# Nanobody changes against a Quercus suber pentatricopeptide repeat protein

The target is a pentatricopeptide repeat-containing protein from Quercus suber.

Target sequence: MVVKTFLGIHCACVHGGLVSEGKEYFRRMSEEFGITPLIQHHGCMVDLFGRAGLIQEARNLVNSMPMDPDVPVWGALLSGSRMHGNIETREIALIEN

Starting nanobody, numbered sequentially: EVQLVESGGGQVETGGSLRLSCQASGSTSDILLLAWFRQRPGKEREFVATINTFLETITYGSSVKGRFTISRDNAKSTVYLQMNSLKPEDTAVYYCYARVNLRRSWGQGTQVTVSS

Structure prediction before any mutation:
Amino acid sequence: MVVKTFLGIHCACVHGGLVSEGKEYFRRMSEEFGITPLIQHHGCMVDLFGRAGLIQEARNLVNSMPMDPDVPVWGALLSGSRMHGNIETREIALIEN
Amino acid sequence: EVQLVESGGGQVETGGSLRLSCQASGSTSDILLLAWFRQRPGKEREFVATINTFLETITYGSSVKGRFTISRDNAKSTVYLQMNSLKPEDTAVYYCYARVNLRRSWGQGTQVTVSS
């Protein structure tokens, strides 16, 4: 229940552009609730930051993943970098995808 | 690029303790996460612990929570894994992991053997 609840919360943050809230809920999930983030939680965070134009922060999120990004994660980074003109990040995401 | 070197592995009896070290070199100021993984005999590599300085979190795998502690010494670009109350099931090759500039780096691994 709590794991799925956090996934729903992060998806809602994506739709609302709620960057600071999404980051705080991610921290609380791990530190306060002891939940190990799933790749889907990481993907939502990358998508959230990418859509907000925070491309370097989205790169930082990928660099801070303890597992290999999957296609949806690379896709989220690619989409954000293309939207906001970050050519270097786009090229790396395509190569790694 | 970053290079990662693990140390501190060895053989220990059940209930014992070991402290693993992961020393990073190269572009260490770009490291936002250092993680420990392990590969047990006949098993896939599995997550053990991580310290994430971008999201400000520390996370443990369920099988090691309460027994293992990850810590960082920023002055030496070193991350430690303190392993207490070791069990034969903890026998594995332990790997240090980071991703810098979207590219992953693994250390060479250090063997931990817990005898019954």

All structures and binding effects described here are computed, and none is measured.

## Leu32 to Asn, Ile58 to Thr, Thr59 to Ala

In the starting nanobody, the initial incumbent, Leu32 of CDR1 rests on target Asn60. In CDR2, Ile58's backbone hydrogen-bonds to target Glu31, while Thr59 bonds to target Ser30 and touches Thr36. Predicted affinity holds steady, and the incumbent stays. Asn32 adds a hydrogen bond to target Asn60 and Thr58 adds bonds to Ser30 and Glu31, but Ala59 makes little contact, so gains and losses may cancel.

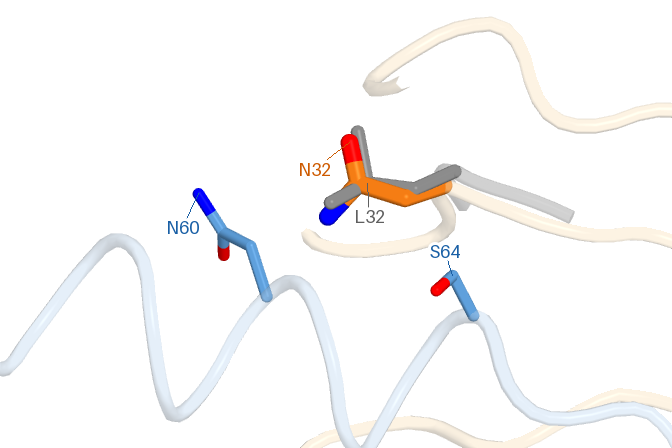
Leu32 to Asn beside target Asn60 and Ser64, with the old side chain gray, the new one orange and target residues blue. Only one of the repeated predictions is pictured each time, with dashes for its possible hydrogen bonds; the text counts only contacts that most of the models share.

## Val100 to Ala

Val100 in CDR3 only grazes target Asn63. The predicted effect of shortening it is neutral, and the change is dropped. Ala100 has no lasting target contact, suggesting that this side chain contributes little.

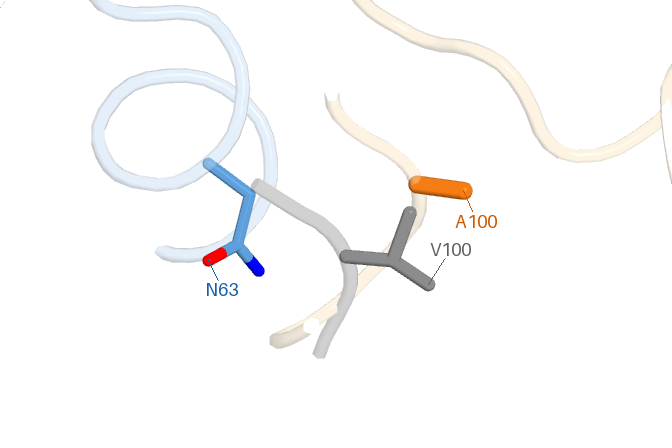
Val100 to Ala near target Asn63.

## Leu33 to Ile, Arg103 to Ser, Arg104 to Lys

Leu33 in CDR1 lies against target Ser64, Met65 and Pro66. In CDR3, Arg103 brushes target Glu96, and Arg104 forms a salt bridge with target Asp68. The mutant is predicted to bind worse and is set aside. It has no reliable pose to show which change matters.

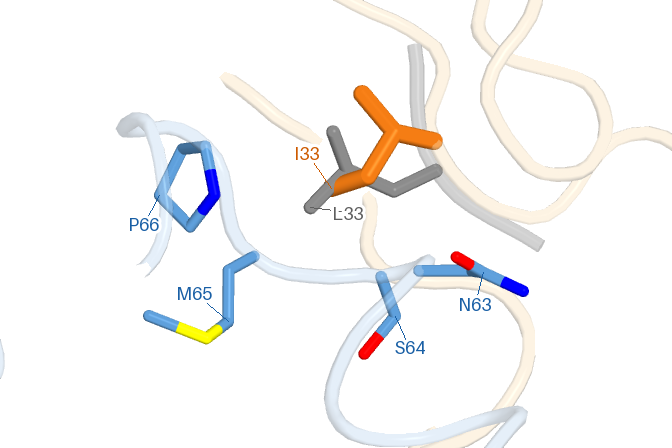
Leu33 to Ile beside target Asn63, Ser64, Met65 and Pro66.

## Arg104 to Leu

This change alone removes the arginine paired with target Asp68. Predicted affinity falls, so the starting design remains the incumbent. The pose is uncertain, though a hydrophobic leucine may be a poor neighbor for a carboxylate.

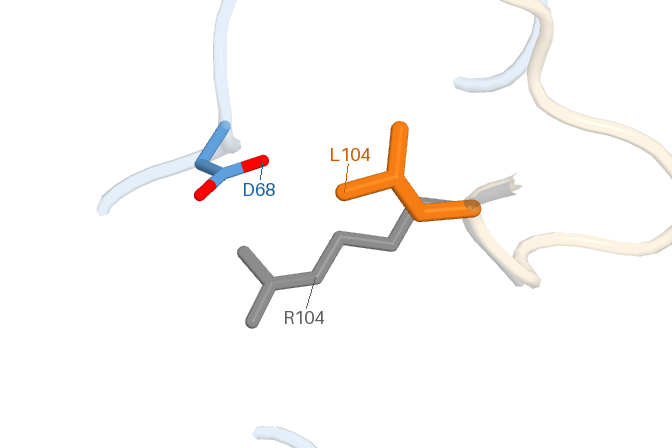
Arg104 to Leu near target Asp68.

## Thr53 to Trp, Phe54 to Tyr, Ile58 to Thr

In CDR2, Thr53 has no regular target contact, Phe54 lies on target Glu57, Asn60 and Leu61, and Ile58's backbone bonds to target Glu31. This mutant is predicted to bind better and becomes the incumbent. Trp53 finds no steady partner, Tyr54 keeps target Asn60 and Leu61, and Thr58 adds a backbone bond to target Ser30. That bond may help, but it also appeared in the neutral first mutant, and no single change can be credited.

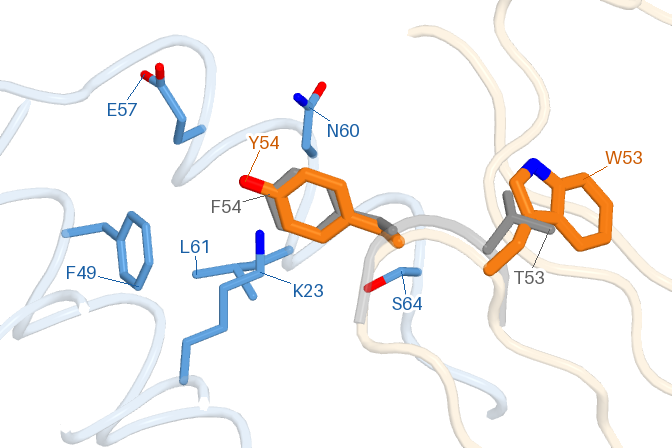
Phe54 to Tyr and Thr53 to Trp, with target Lys23, Phe49, Glu57, Asn60, Leu61 and Ser64.

## Val100 to Ala, Arg104 to Pro

Val100 still skims target Asn63, and Arg104 still pairs with target Asp68. Predicted affinity rises, and both changes join the incumbent. Ala100 and Pro104 hardly touch those partners, while binder Asp30 gains a hydrogen bond to target Asn63. The salt bridge from position 104 is thus dispensable here. Proline may restrain CDR3 in a way leucine cannot, although it is never tested alone.

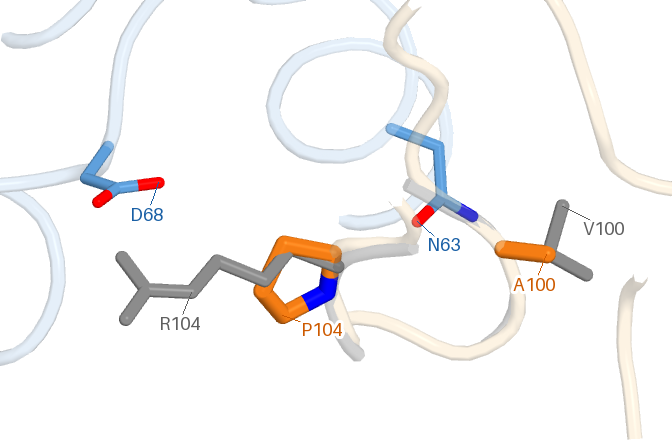
Arg104 to Pro and Val100 to Ala near target Asp68 and Asn63.

## Leu33 to Trp, Tyr54 to Asp, Thr59 to Asn

Leu33 covers target Ser64 through Pro66, Tyr54 contacts target Lys23, Asn60 and Leu61, and Thr59 touches target Thr36. The predicted effect is strongly negative, and the incumbent stands. No dependable pose emerges. Crowding by tryptophan and loss of the tyrosine ring are both plausible causes.

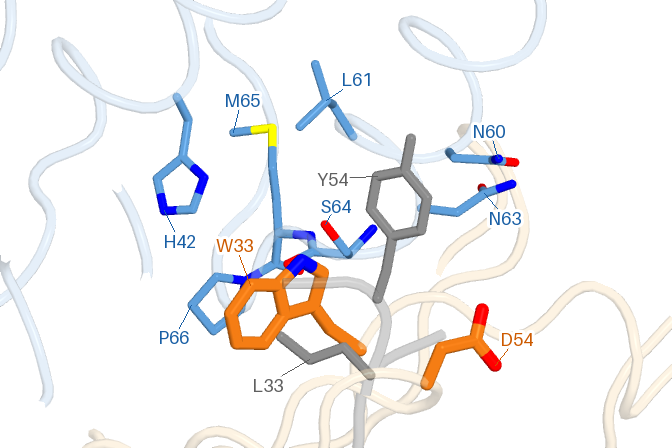
Leu33 to Trp and Tyr54 to Asp laid onto the incumbent's pose, with target His42, Asn60, Leu61 and Asn63 through Pro66.

## Leu102 to Tyr

Leu102 in CDR3 nestles among target Arg59, Val62, Trp74, Leu77 and Ile92, its backbone bonded to Asn63. The mutant is predicted to bind about equally well, so leucine stays. Tyr102 keeps that bond and packs against target Val62, Asn63, Trp74 and Ile95. This largely hydrophobic patch seems to accept either side chain.

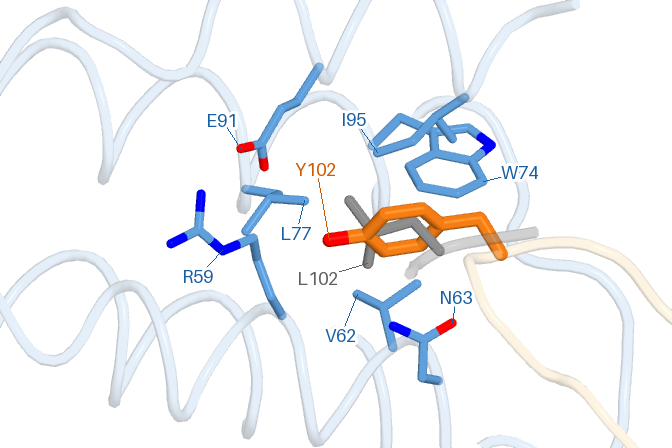
Leu102 to Tyr among target Arg59, Val62, Asn63, Trp74, Leu77, Glu91 and Ile95.

## Ser29 to Asp, Tyr54 to Phe, Asn101 to Gly

Ser29 in CDR1 has no stable target contact, Tyr54 sits on target Lys23, Asn60 and Leu61, and Asn101 in CDR3 hydrogen-bonds to target Arg59. Predicted affinity falls sharply, and the mutant is discarded. Its pose is unresolved. Glycine cannot make the asparagine's side-chain bond and may loosen CDR3, but the other changes could also contribute.

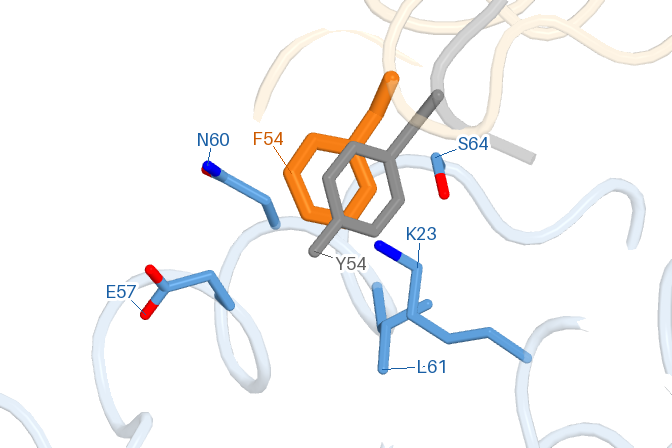
Tyr54 to Phe beside target Lys23, Glu57, Asn60, Leu61 and Ser64.

## Asn52 to Tyr

Asn52 in CDR2 hydrogen-bonds to both the side chain and the backbone of target Ser64. With tyrosine, the nanobody is predicted to bind worse, so asparagine is retained. Tyr52 reaches target Phe26, His42, Ser64 and Pro66 and bonds to His42. The wider contact apparently fails to replace the paired bonds to Ser64.

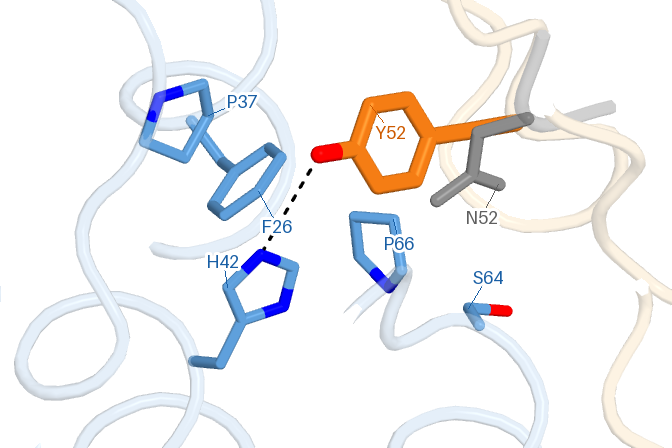
Asn52 to Tyr among target Phe26, Pro37, His42, Ser64 and Pro66.

## Leu33 to Phe, Arg99 to Lys

Leu33 rests on target Ser64 through Pro66. Arg99 in CDR3 contacts target Val62, Asn63 and Pro69 and forms a salt bridge with Asp68. The predicted effect is negative, and neither change is kept. Phe33 extends to target Asn63, while Lys99 trades the salt bridge for bonds to the target backbone at Val62, Met65 and Met67. Added bulk or the lost charge pair could be responsible.

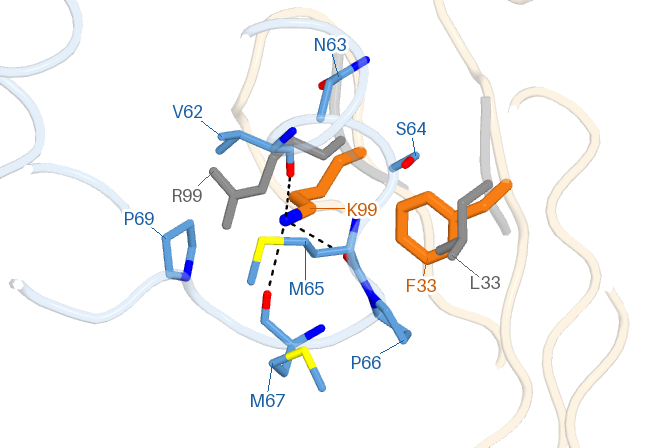
Arg99 to Lys and Leu33 to Phe, with target Val62 through Met67 and Pro69.

## Leu33 to Phe, Leu55 to Met, Tyr97 to Phe

Leu33 again starts against target Ser64 through Pro66. Leu55 in CDR2 touches target Lys23, Phe26 and Leu61, and Tyr97 in CDR3 touches target Pro66. Predicted affinity falls, leaving the incumbent in place. Met55 and Phe97 keep the same partners and Phe33 adds target Asn63, but binder Arg99 loses its salt bridge. Both Phe33 mutants lack that bridge, hinting that the ring disturbs its surroundings.

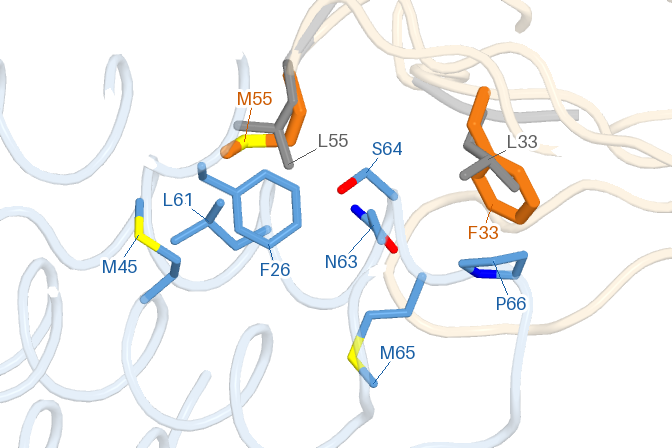
Leu55 to Met and Leu33 to Phe, with target Phe26, Met45, Leu61 and Asn63 through Pro66.

## Tyr54 to His

Tyr54 spans target Lys23, Asn60 and Leu61. Histidine here is predicted to bind much worse and is not adopted. His54 hydrogen-bonds to target Glu57 and keeps Asn60, but gives up Lys23 and Leu61. A smaller, more polar ring probably covers this surface poorly.

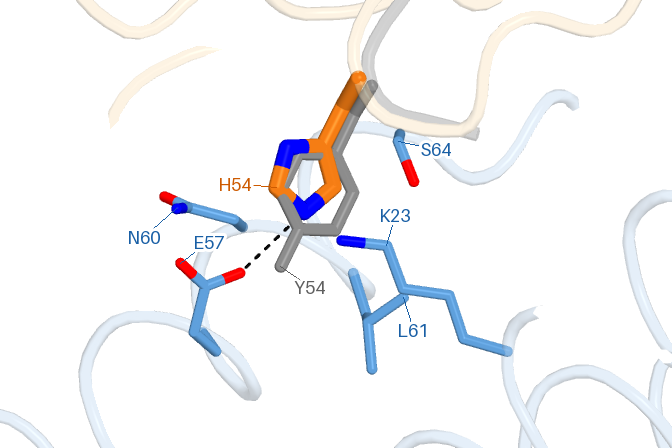
Tyr54 to His beside target Lys23, Glu57, Asn60, Leu61 and Ser64.

## Arg103 to Gly

Arg103 makes only marginal contact with target Glu96. Predicted affinity falls steeply, so arginine stays. The mutant has no trustworthy pose, and so slight a contact does not explain the loss. Glycine may make the backbone beside binder Leu102 too flexible.

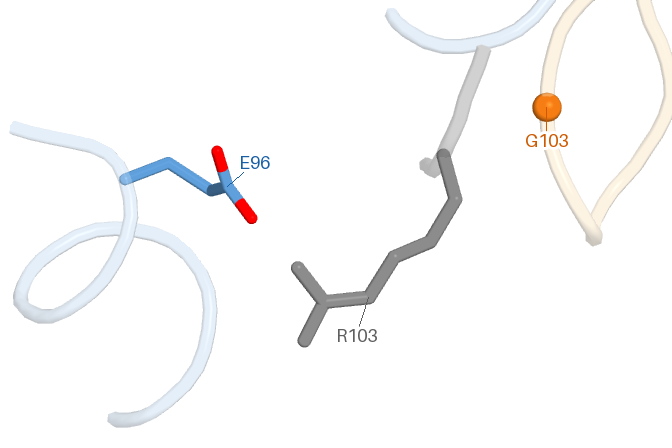
Arg103 to Gly near target Glu96.

## Leu33 to Gly

This change removes the side chain lying on target Ser64, Met65 and Pro66. The predicted effect is strongly positive, and the mutant becomes the incumbent. Gly33 scarcely meets the target, but binder Leu32 now reaches target Ser64, binder Ala35 meets target Pro66, and binder Tyr97 bonds to the backbone of target Met67. Leucine may have kept this target loop from settling closer. That would fit the predicted losses with Ile, Trp and Phe, though each came with other changes.

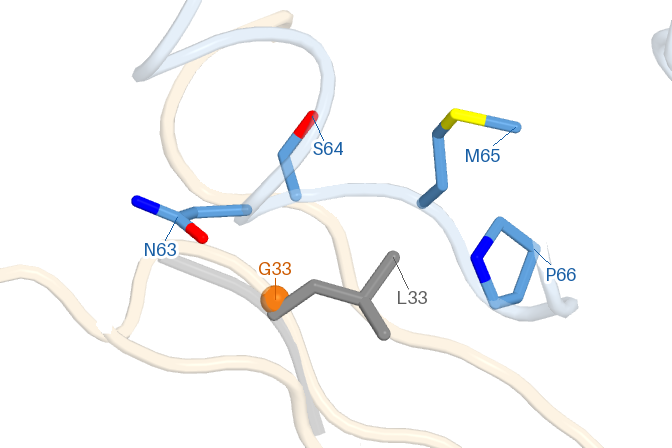
Leu33 to Gly beside target Asn63, Ser64, Met65 and Pro66.

## Asn52 to Arg, Tyr54 to Phe, Tyr97 to Ser

Asn52 holds target Ser64, and Tyr54 now lies on target Phe49, Asn60 and Leu61. Tyr97 packs against target Pro66 and Met67 and hydrogen-bonds to Met67 and Asp68. The mutant is predicted to bind far worse and is rejected. Arg52 bonds to target His42, Leu61 and Ser64, Phe54 swaps target Phe49 for Glu57, and Ser97 loses steady contact. Releasing the target loop at binder position 97 is a likely contributor, though not an isolated one.

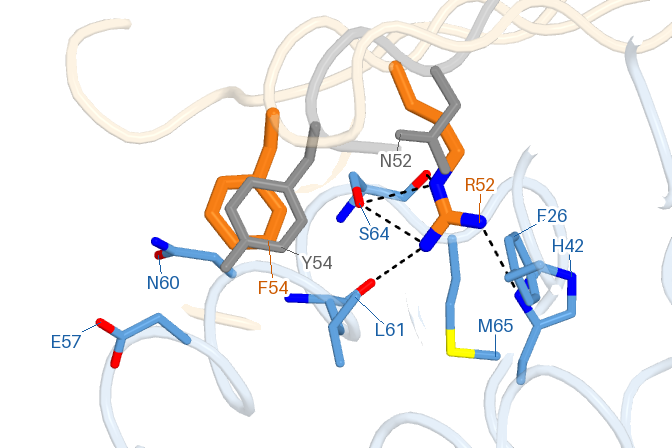
Tyr54 to Phe and Asn52 to Arg, with target Phe26, His42, Glu57, Asn60, Leu61, Ser64 and Met65.

## Tyr54 to Asp, Tyr97 to Trp

Tyr54 covers target Phe49, Asn60 and Leu61, while Tyr97 grips target Pro66 through Asp68. Predicted affinity falls markedly, and the incumbent is unchanged. Asp54 barely reaches target Lys23 and Leu61. Trp97 touches target Met65 and Pro66 but lacks the tyrosine's hydrogen bonds. Either loss could account for the result.

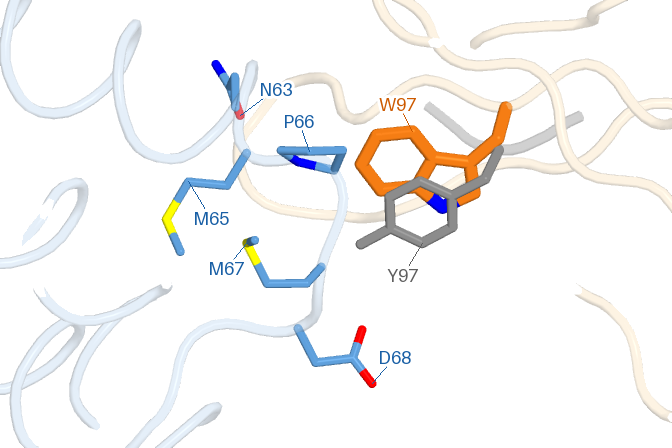
Tyr97 to Trp beside target Asn63, Met65, Pro66, Met67 and Asp68.

## What the predictions favor for this target

The best design carries Leu33 to Gly, Thr53 to Trp, Phe54 to Tyr, Ile58 to Thr, Val100 to Ala and Arg104 to Pro. It is predicted to bind far better than the start, with a confidently modelled interface.

Final nanobody: EVQLVESGGGQVETGGSLRLSCQASGSTSDILGLAWFRQRPGKEREFVATINWYLETTTYGSSVKGRFTISRDNAKSTVYLQMNSLKPEDTAVYYCYARANLRPSWGQGTQVTVSS

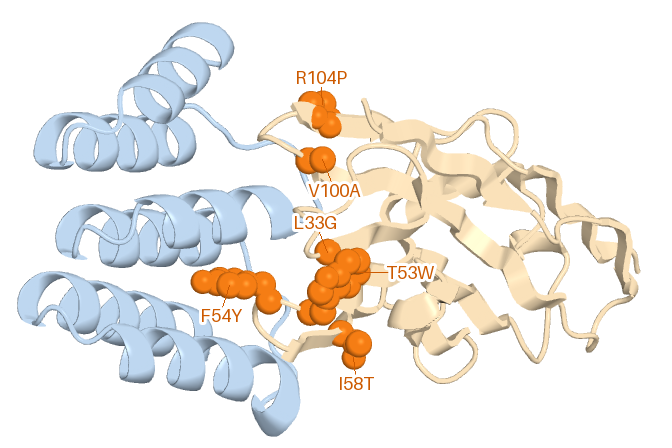
The whole final complex, with the target pale blue, the binder pale orange and side chains that differ from the start as orange spheres.

Around target Ser64 through Asp68, the predictions favor room at binder position 33, where glycine gives the clearest single gain. Asn52 supplies paired hydrogen bonds to target Ser64, Tyr97 both packs and bonds along the loop, and Arg99 pairs with target Asp68.

Along the target helices, they favor a large aromatic at binder position 54, preferably tyrosine, over target Phe49, Asn60 and Leu61, with hydrophobic Leu55 against target Phe26. Binder threonines 57 to 59 line the target from Phe26 to Thr36. In CDR3, Asn101 bonds to target Arg59, and leucine or tyrosine at 102 suits the patch around target Val62 and Trp74.

The predictions argue against tyrosine at binder position 52, histidine at 54, glycine at 103 and leucine at 104. Less directly, they disfavor bulk at 33, aspartate at 54 and replacing Tyr97.